# Editing a nanobody against a DUF7718 domain

A tyrosine sits in a loop of the target, a DUF7718 domain-containing protein from unclassified Ignavibacteria, between a strand and a helix that both offer greasy and charged side chains. The binder is a nanobody directed at this surface. All structures and binding effects here are computed, and none has been measured.

Target sequence: MIKKVIKIPLDKDSRIIVVFQRERNEIANFVVVLETKLMDLEVKLEEWRQVLRFDSAHGYPHMDKMDKHGNKTEVIKFDYLTNKEALTISIDLIKNNYKDFVKSFLRNNGD

Starting nanobody: QVQLQESGGGLVQPGGSLRLSCAASGTIYILGLPGWYRQAPGKERELVASILSNGLIKYAESVEGRFTISRDNVKNTLYLQMNSLKPEDTAMYYCRDVVSSSWGQGTQVTVSS

Backbone model:
């Protein structure tokens, strides 16, 4: 079983983190995270914050959307996809839409 | 932000056909992971069909061979052609945009003899 970690920069403030384990010709599990850089006002430091996460936990692909306070705001099941399909599709979806995902993450309710 | 409007539902007899449309406004990427879902009374909402980013299409087993999902990128519209309709296809049908996490209002499909 081989674990791989890939970082895909999107712009100066956004990136994708991909983690997966391959077993033979299959993806045994995966995590794909969209991160954005935010200033933590309490410590006056920039930190990478998780905007959304696709993973294979619980035995099926799913996506969790977060708010800027770290709360899950939505969970979307993709239980009709294999892990391999979900891994590829999640990267493509994020690459094409990350600005909208980050905007939604930042827009709401806070501060 | 993204507004979705389903249309094309109605009452049909078994064996009939309907074509559903989902018009989207306000986004270029409604077709990023677009799909049709349905919900019958007392049941959970279930996938009917989805177009994946690589162009591959997923259908629920119960509709494969009878339903066809398609899209028109110029009109920013998603379609579901439903043929050989059965009473068990009776449900409210919804389209979805994963990016905005919006559902449309739905369009009712009723198949009865």
């Amino acid at each position: 079983m081989i674990k791989k970690v890939i970082k895909i920069p999107l712009d100066k403030d956004s990136r994708i983190i991909v983690v997966f384990q391959r077993e033979r010709n299959e993806i045994a599990n995966f995590v794909v995270v969209l991160e954005t850089k935010l200033m933590d006002l309490e410590v006056k430091l920039e930190e990478w914050r998780q905007v959304l996460r696709f993973d294979s936990a619980h035995g099926y692909p799913h996506m969790d959307k977060m708010d800027k306070h770290g709360n899950k705001t939505e969970v979307i099941k993709f239980d009709y996809l294999t892990n391999k399909e979900a891994l590829t599709i999640s990267i493509d979806l994020i690459k094409n839409n990350y600005k909208d995902f980050v905007k939604s993450f930042l827009r709401n309710n806070g501060d | 932000q993204v507004q979705l409007q389903e249309s094309g539902g109605g009452l049909v007899q078994p064996g009939g056909s309907l074509r559903l449309s989902c018009a989207a406004s306000g986004t270029i990427y409604i077709l990023g992971l677009p799909g049709w879902y349905r919900q019958a009374p007392g049941k959970e909402r279930e996938l009917v069909a989805s177009i994946l980013s690589n162009g591959l299409i997923k259908y629920a087993e119960s509709v494969e061979g009878r339903f066809t999902i398609s899209r028109d990128n110029v009109k920013n519209t998603l379609y579901l052609q439903m043929n050989s309709l059965k009473p068990e296809d009776t449900a409210m049908y919804y389209c979805r945009d994963v990016v905005s996490s919006s559902w449309g209002q739905g369009t009712q499909v009723t198949v009865s003899s």

Residues are numbered sequentially along each chain, not by an antibody scheme. Edits are always to the binder, and each mutant is built on and compared with the incumbent, the best design so far.

## 1. L56F, R96L

Leu56 in CDR2 grazes target Glu85, while Arg96 in CDR3 forms a salt bridge with target Glu74 and leans on Ile76. Predicted binding by this mutant far surpasses that of the starting design, and both edits are kept.

Leu96 gives up the salt bridge but stays against Ile76, Phe56 makes no steady contact, and binder Tyr37 gains a hydrogen bond to target Tyr80. A nonpolar neighbour may suit Ile76 better, though neither edit is tested alone.

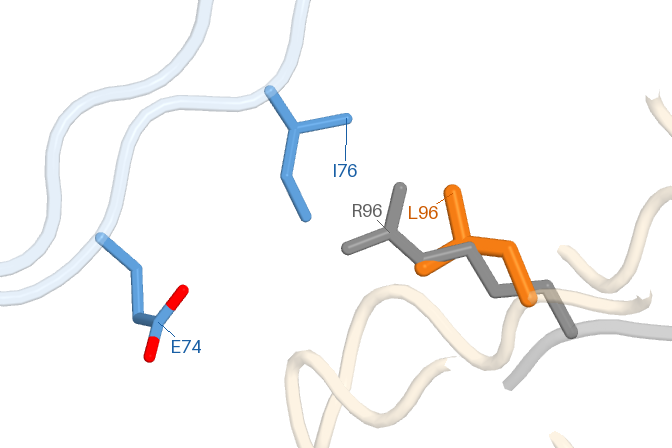
R96L beside target Glu74 and Ile76, with the old side chain gray, the new one orange and target residues blue. Here and below, any dashes link polar atoms that lie close in one sampled model; the text goes by what most predictions agree on, which may be fewer bonds.

## 2. L96F, V99L

Leu96 rests on target Ile76. Val99, also in CDR3, hydrogen-bonds through its backbone to target Lys65 and touches Leu93, Asn97 and Phe101. The mutant will presumably bind much more weakly than the incumbent.

No reliable complex emerges. Both side chains grow, so crowding is plausible.

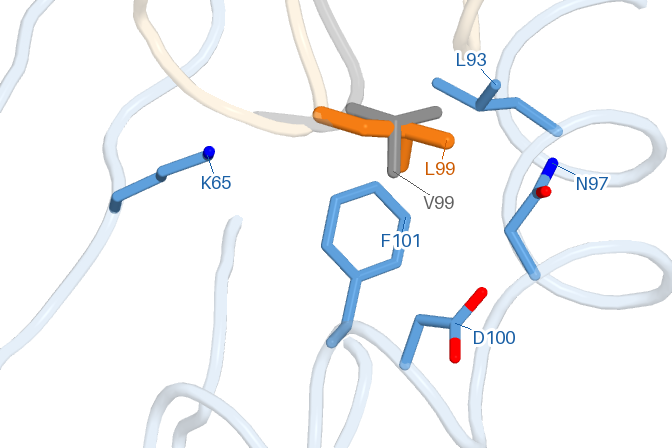
V99L with target Lys65, Leu93, Asn97, Asp100 and Phe101.

## 3. N54R

Asn54 in CDR2 lies against Ile89 on the target helix. On this prediction, N54R would strengthen binding, and it joins the incumbent.

Arg54 forms a salt bridge with target Asp92, which binder Ser53 now touches too. Pairing a long cation with that acid probably explains the gain.

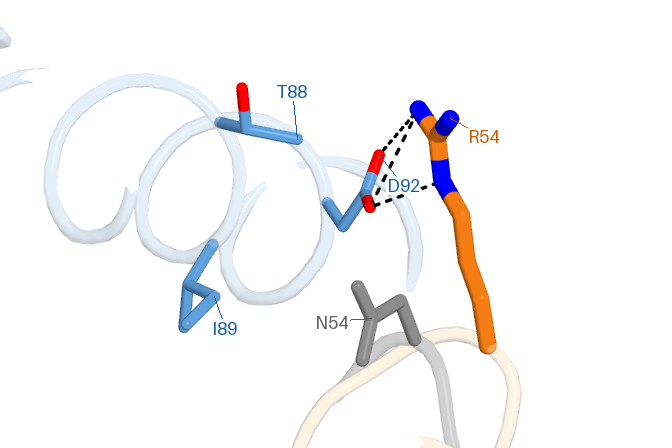
N54R with target Thr88, Ile89 and Asp92.

## 4. L33E, S50A, L96V, V98F

Leu33 in CDR1 covers target Ile89 and Leu93, and Ser50 in CDR2 brushes Tyr80. In CDR3, Leu96 meets target Ile76 and Val98 meets Met63 and Phe78. Carrying these edits, the binder is expected to attach far less firmly.

Its placement is uncertain. A glutamate on a greasy patch is one suspect among the four edits.

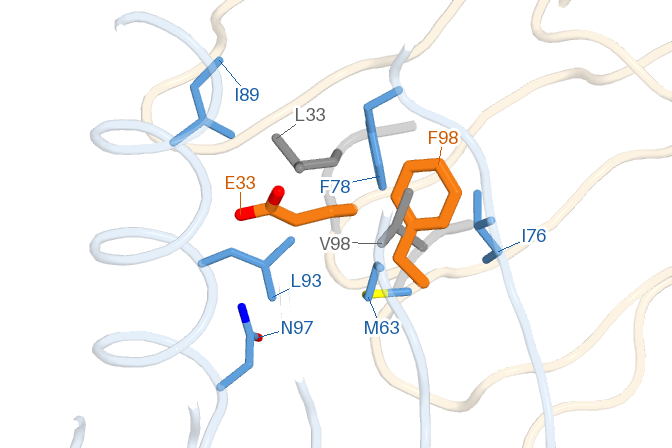
V98F and L33E with target Met63, Ile76, Phe78, Ile89, Leu93 and Asn97.

## 5. S53H

Ser53 in CDR2 hydrogen-bonds to target Asp92. With S53H, the binder is likely on par with the incumbent, which stays.

His53 spreads over target Thr88, Ile89 and Asp92, but the hydrogen bond and the binder's Arg54 salt bridge disappear. Gains and losses may cancel.

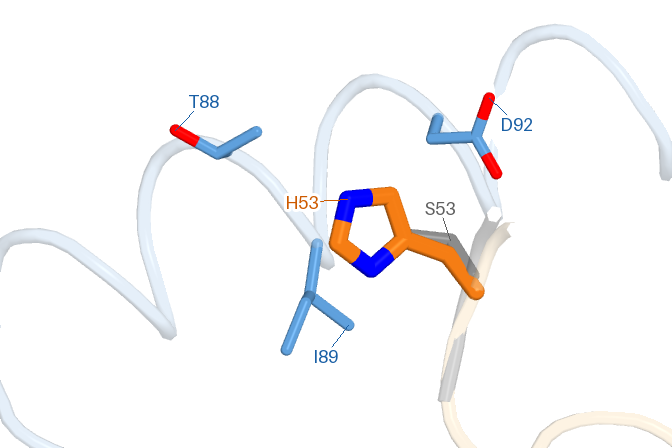
S53H with target Thr88, Ile89 and Asp92.

## 6. S50D, S53A, R54K, V99I

Ser50 skims target Tyr80, Ser53 and Arg54 engage Asp92, and Val99 meets Lys65, Asn97 and Phe101. In the model, this combination seems to hurt binding badly.

There is no trustworthy structure to inspect. Alanine cannot supply the serine's hydrogen bond, but the other edits may matter as much.

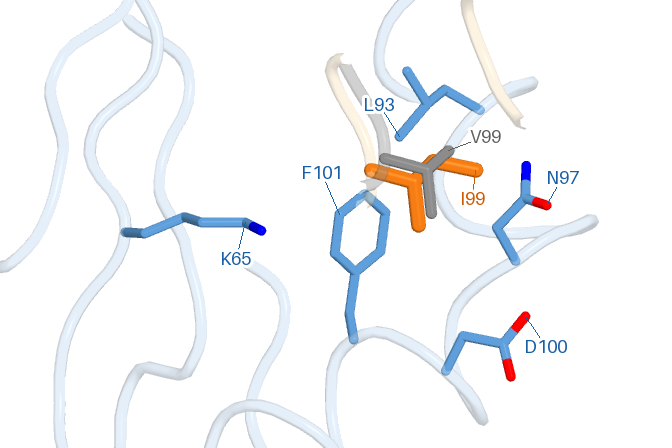
V99I with target Lys65, Leu93, Asn97, Asp100 and Phe101.

## 7. L52F

Leu52 in CDR2 sits against target Ile89. Computed binding by the mutant trails that of the incumbent.

Phe52 also reaches target Phe78 and Tyr80, yet binder Leu33 leaves Ile89 and Leu96 leaves Ile76. The ring may win its contacts by displacing better ones.

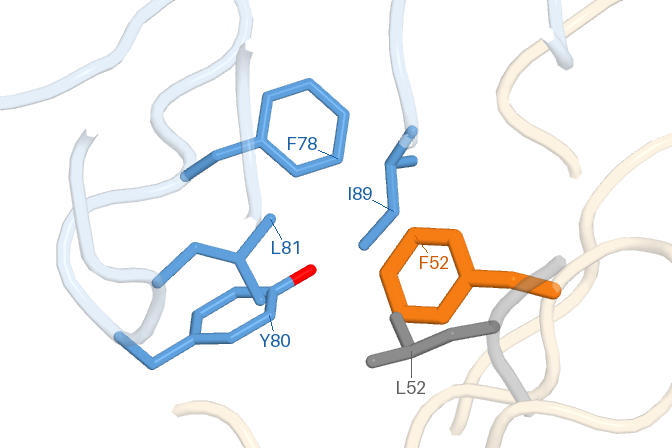
L52F with target Phe78, Tyr80, Leu81 and Ile89.

## 8. L33P, S100N

Leu33 touches target Ile89 and Leu93, while Ser100 in CDR3 only grazes Lys65. This mutant is predicted to show much weaker binding than the incumbent.

Pro33 meets Phe78 and Ile89 but misses Leu93, and Asn100 remains marginal. Proline's short reach and constrained backbone could be responsible, though the edits are not separated.

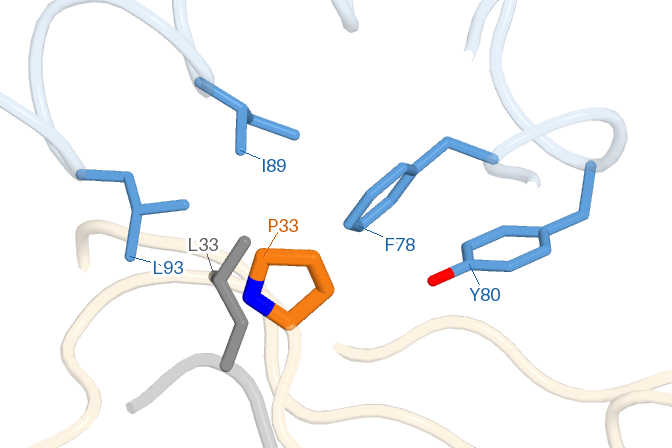
L33P with target Phe78, Tyr80, Ile89 and Leu93.

## 9. L52W, R54N, K58I, V99H

Leu52 touches target Ile89, and Arg54 pairs with Asp92. Lys58 in CDR2 lies along target Tyr80 and pairs with Glu85, while Val99 meets Lys65, Asn97 and Phe101. On this prediction, the edits would make binding far weaker.

The nanobody shifts. Trp52 reaches target Phe78 and Leu93, Ile58 touches Leu81, and His99 hydrogen-bonds to Asn97, but both salt bridges vanish. Added bulk and lost charge pairing may each contribute.

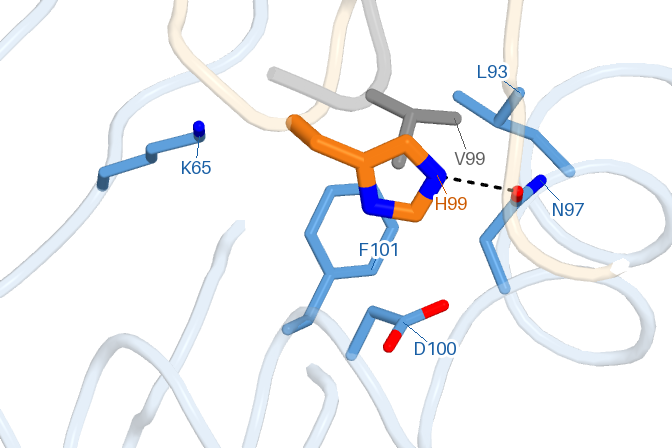
V99H with target Lys65, Leu93, Asn97, Asp100 and Phe101.

## 10. V99I

Val99 holds target Lys65 through its backbone and nestles against Asn97 and Phe101. Carrying V99I, the binder is expected to attach less firmly.

Ile99 keeps the same partners, so the contacts do not explain the drop. There may be little room for another carbon.

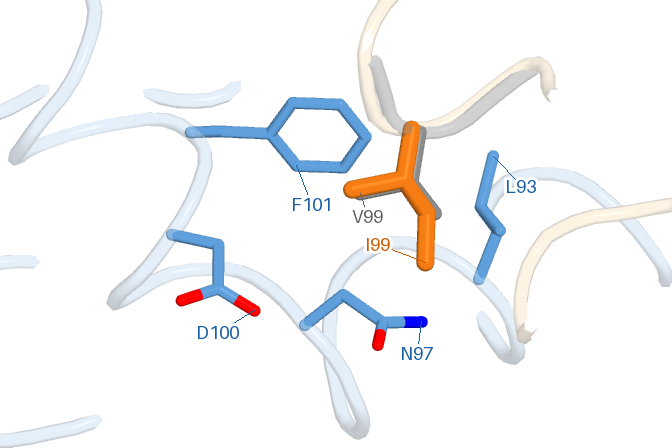
V99I with target Leu93, Asn97, Asp100 and Phe101.

## 11. L33I, P34S, S53R, I57L

Leu33 covers target Ile89 and Leu93, and Ser53 hydrogen-bonds to Asp92. Pro34 in CDR1 and Ile57 in CDR2 have no steady partner. The mutant is likely a better binder than the incumbent, and all four edits carry forward.

Ile33 adds target Phe78, while Arg53 lies on Ile89 and forms a salt bridge with Asp92. Ser34 and Leu57 stay out of steady contact. Binder Leu31 gains target Asn96, and Ser50 replaces Tyr37 as the hydrogen-bond partner of target Tyr80. Broader nonpolar cover and charge pairing plausibly help, but no edit can claim sole credit.

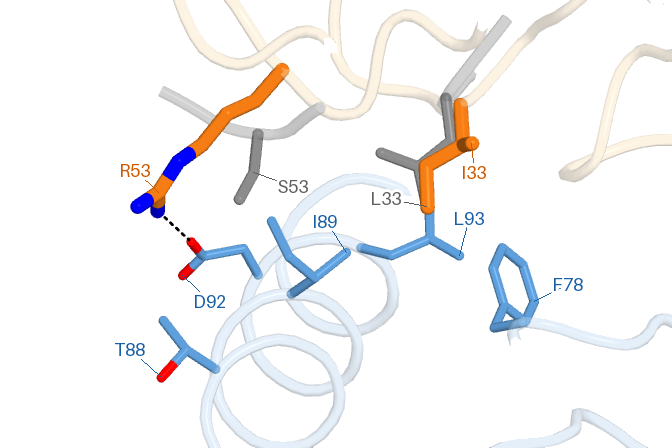
L33I and S53R with target Phe78, Thr88, Ile89, Asp92 and Leu93.

## 12. V99L

Val99 still meets target Lys65, Asn97 and Phe101. In the model, V99L seems to hurt binding severely.

Leu99 retains those partners, but binder Leu31 loses target Asn96 and Leu52 loses Tyr80. As with isoleucine, a larger side chain may fit poorly, here perhaps nudging the other loops.

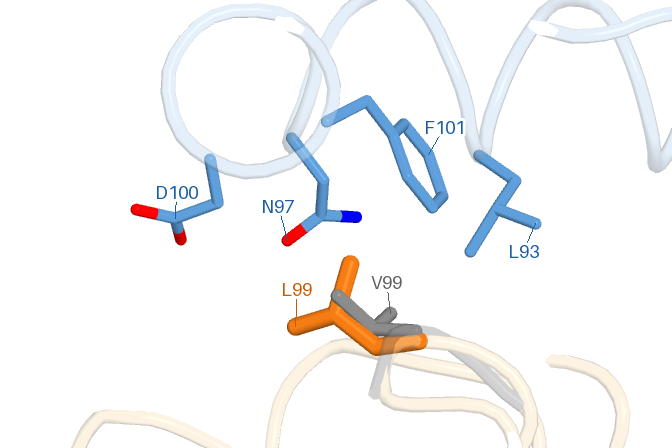
V99L with target Leu93, Asn97, Asp100 and Phe101.

## 13. L96Y

Leu96 rests on target Ile76. Predicted binding by this mutant falls far behind that of the incumbent.

Tyr96 keeps Ile76 and hydrogen-bonds to target Glu74. However, binder Val98 loses target Ile76 and Phe78, and Ile33 loses Ile89. As with the starting arginine, a large side chain reaching Glu74 may not repay what it costs in fit.

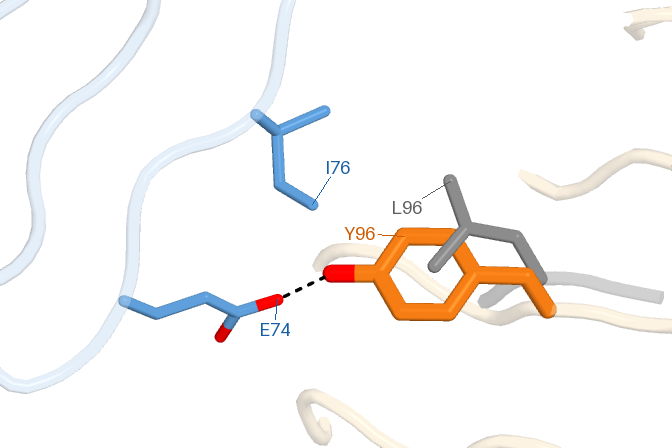
L96Y with target Glu74 and Ile76.

## 14. S101H

Ser101 in CDR3 hydrogen-bonds to target Lys65 and touches Glu74. The mutant will presumably bind much more weakly than the incumbent.

The model cannot settle on a complex. An imidazole ring may be too large for the spot where serine's hydroxyl fits.

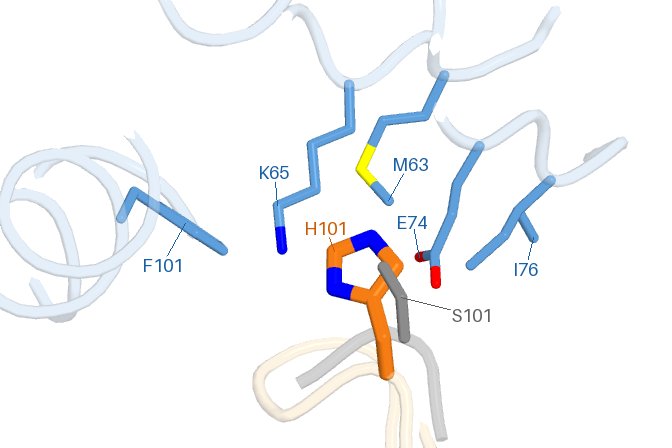
S101H with target Met63, Lys65, Glu74, Ile76 and Phe101.

## 15. Y29W, L31A, S50D, V98S

In CDR1, Tyr29 touches target Asp100 and Leu31 touches Asn96. Ser50 hydrogen-bonds to target Tyr80, and Val98 lies among Met63, Ile76 and Phe78. On this prediction, the edits would weaken binding greatly.

No dependable binding arrangement is found. A polar serine in a greasy cluster and a charge beside Tyr80 are both possible causes.

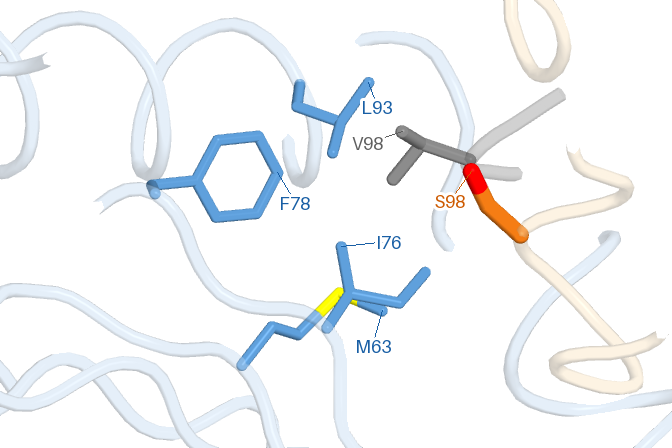
V98S laid onto the incumbent's pose, with target Met63, Ile76, Phe78 and Leu93.

## 16. F56D, S100L

Phe56 now lies against target Glu85 and Ile89, while Ser100 skims Lys65. Carrying these edits, the binder is expected to attach far less firmly.

The complex is again poorly defined. Asp56 would remove nonpolar cover and put one acid near another, though Leu100 may share the blame.

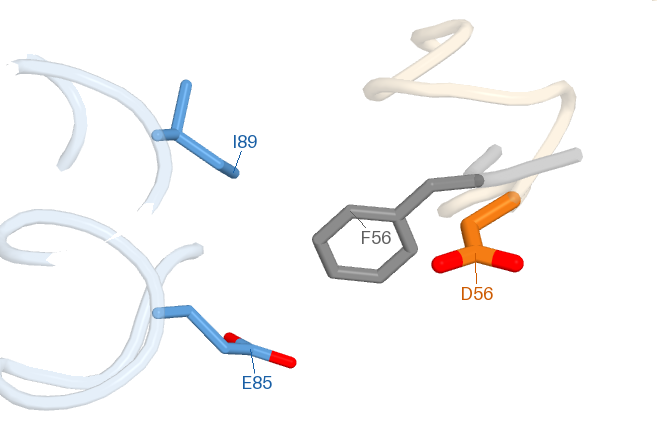
F56D with target Glu85 and Ile89.

## The final design

Mutant 11 is the best overall, with a confidently modelled interface and predicted binding far stronger than the start. It carries L33I, P34S, S53R, N54R, L56F, I57L and R96L.

Final sequence: QVQLQESGGGLVQPGGSLRLSCAASGTIYILGISGWYRQAPGKERELVASILRRGFLKYAESVEGRFTISRDNVKNTLYLQMNSLKPEDTAMYYCLDVVSSSWGQGTQVTVSS

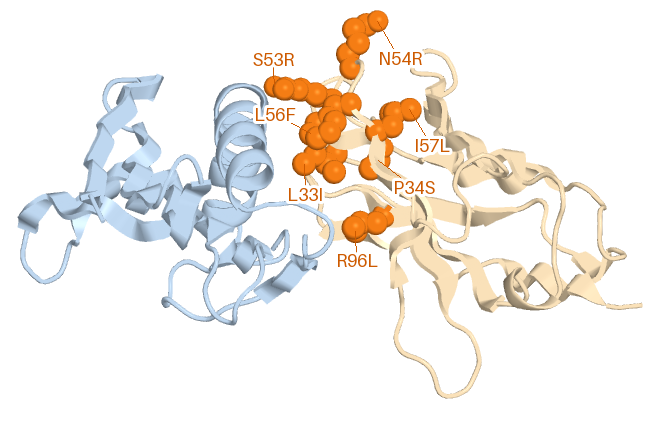
The whole final complex, with the target pale blue, the binder pale orange and side chains that differ from the start as orange spheres.

## What this target wants

The predictions favor moderately sized aliphatic residues on the target's nonpolar surface: binder Ile33 over Phe78, Ile89 and Leu93, Leu52 by Tyr80 and Leu81, Leu96 on Ile76, and Val98 among Met63, Ile76 and Phe78. Binder position 99 appears to need valine, with its backbone bonded to target Lys65.

On the helix, they favor a CDR2 arginine paired with target Asp92, a role that passes from Arg54 to Arg53. The best design also keeps binder Lys58 paired with target Glu85 and Phe56 against Ile89, though neither is tested alone. Small hydroxyl side chains appear to suit binder position 101, beside target Lys65, and position 50, beside Tyr80.

The predictions argue most clearly against extra bulk at binder positions 52, 96, 99 and 101, even when it adds contacts. Acids at 33, 50 or 56 also look unfavorable, but that evidence comes only from combined edits.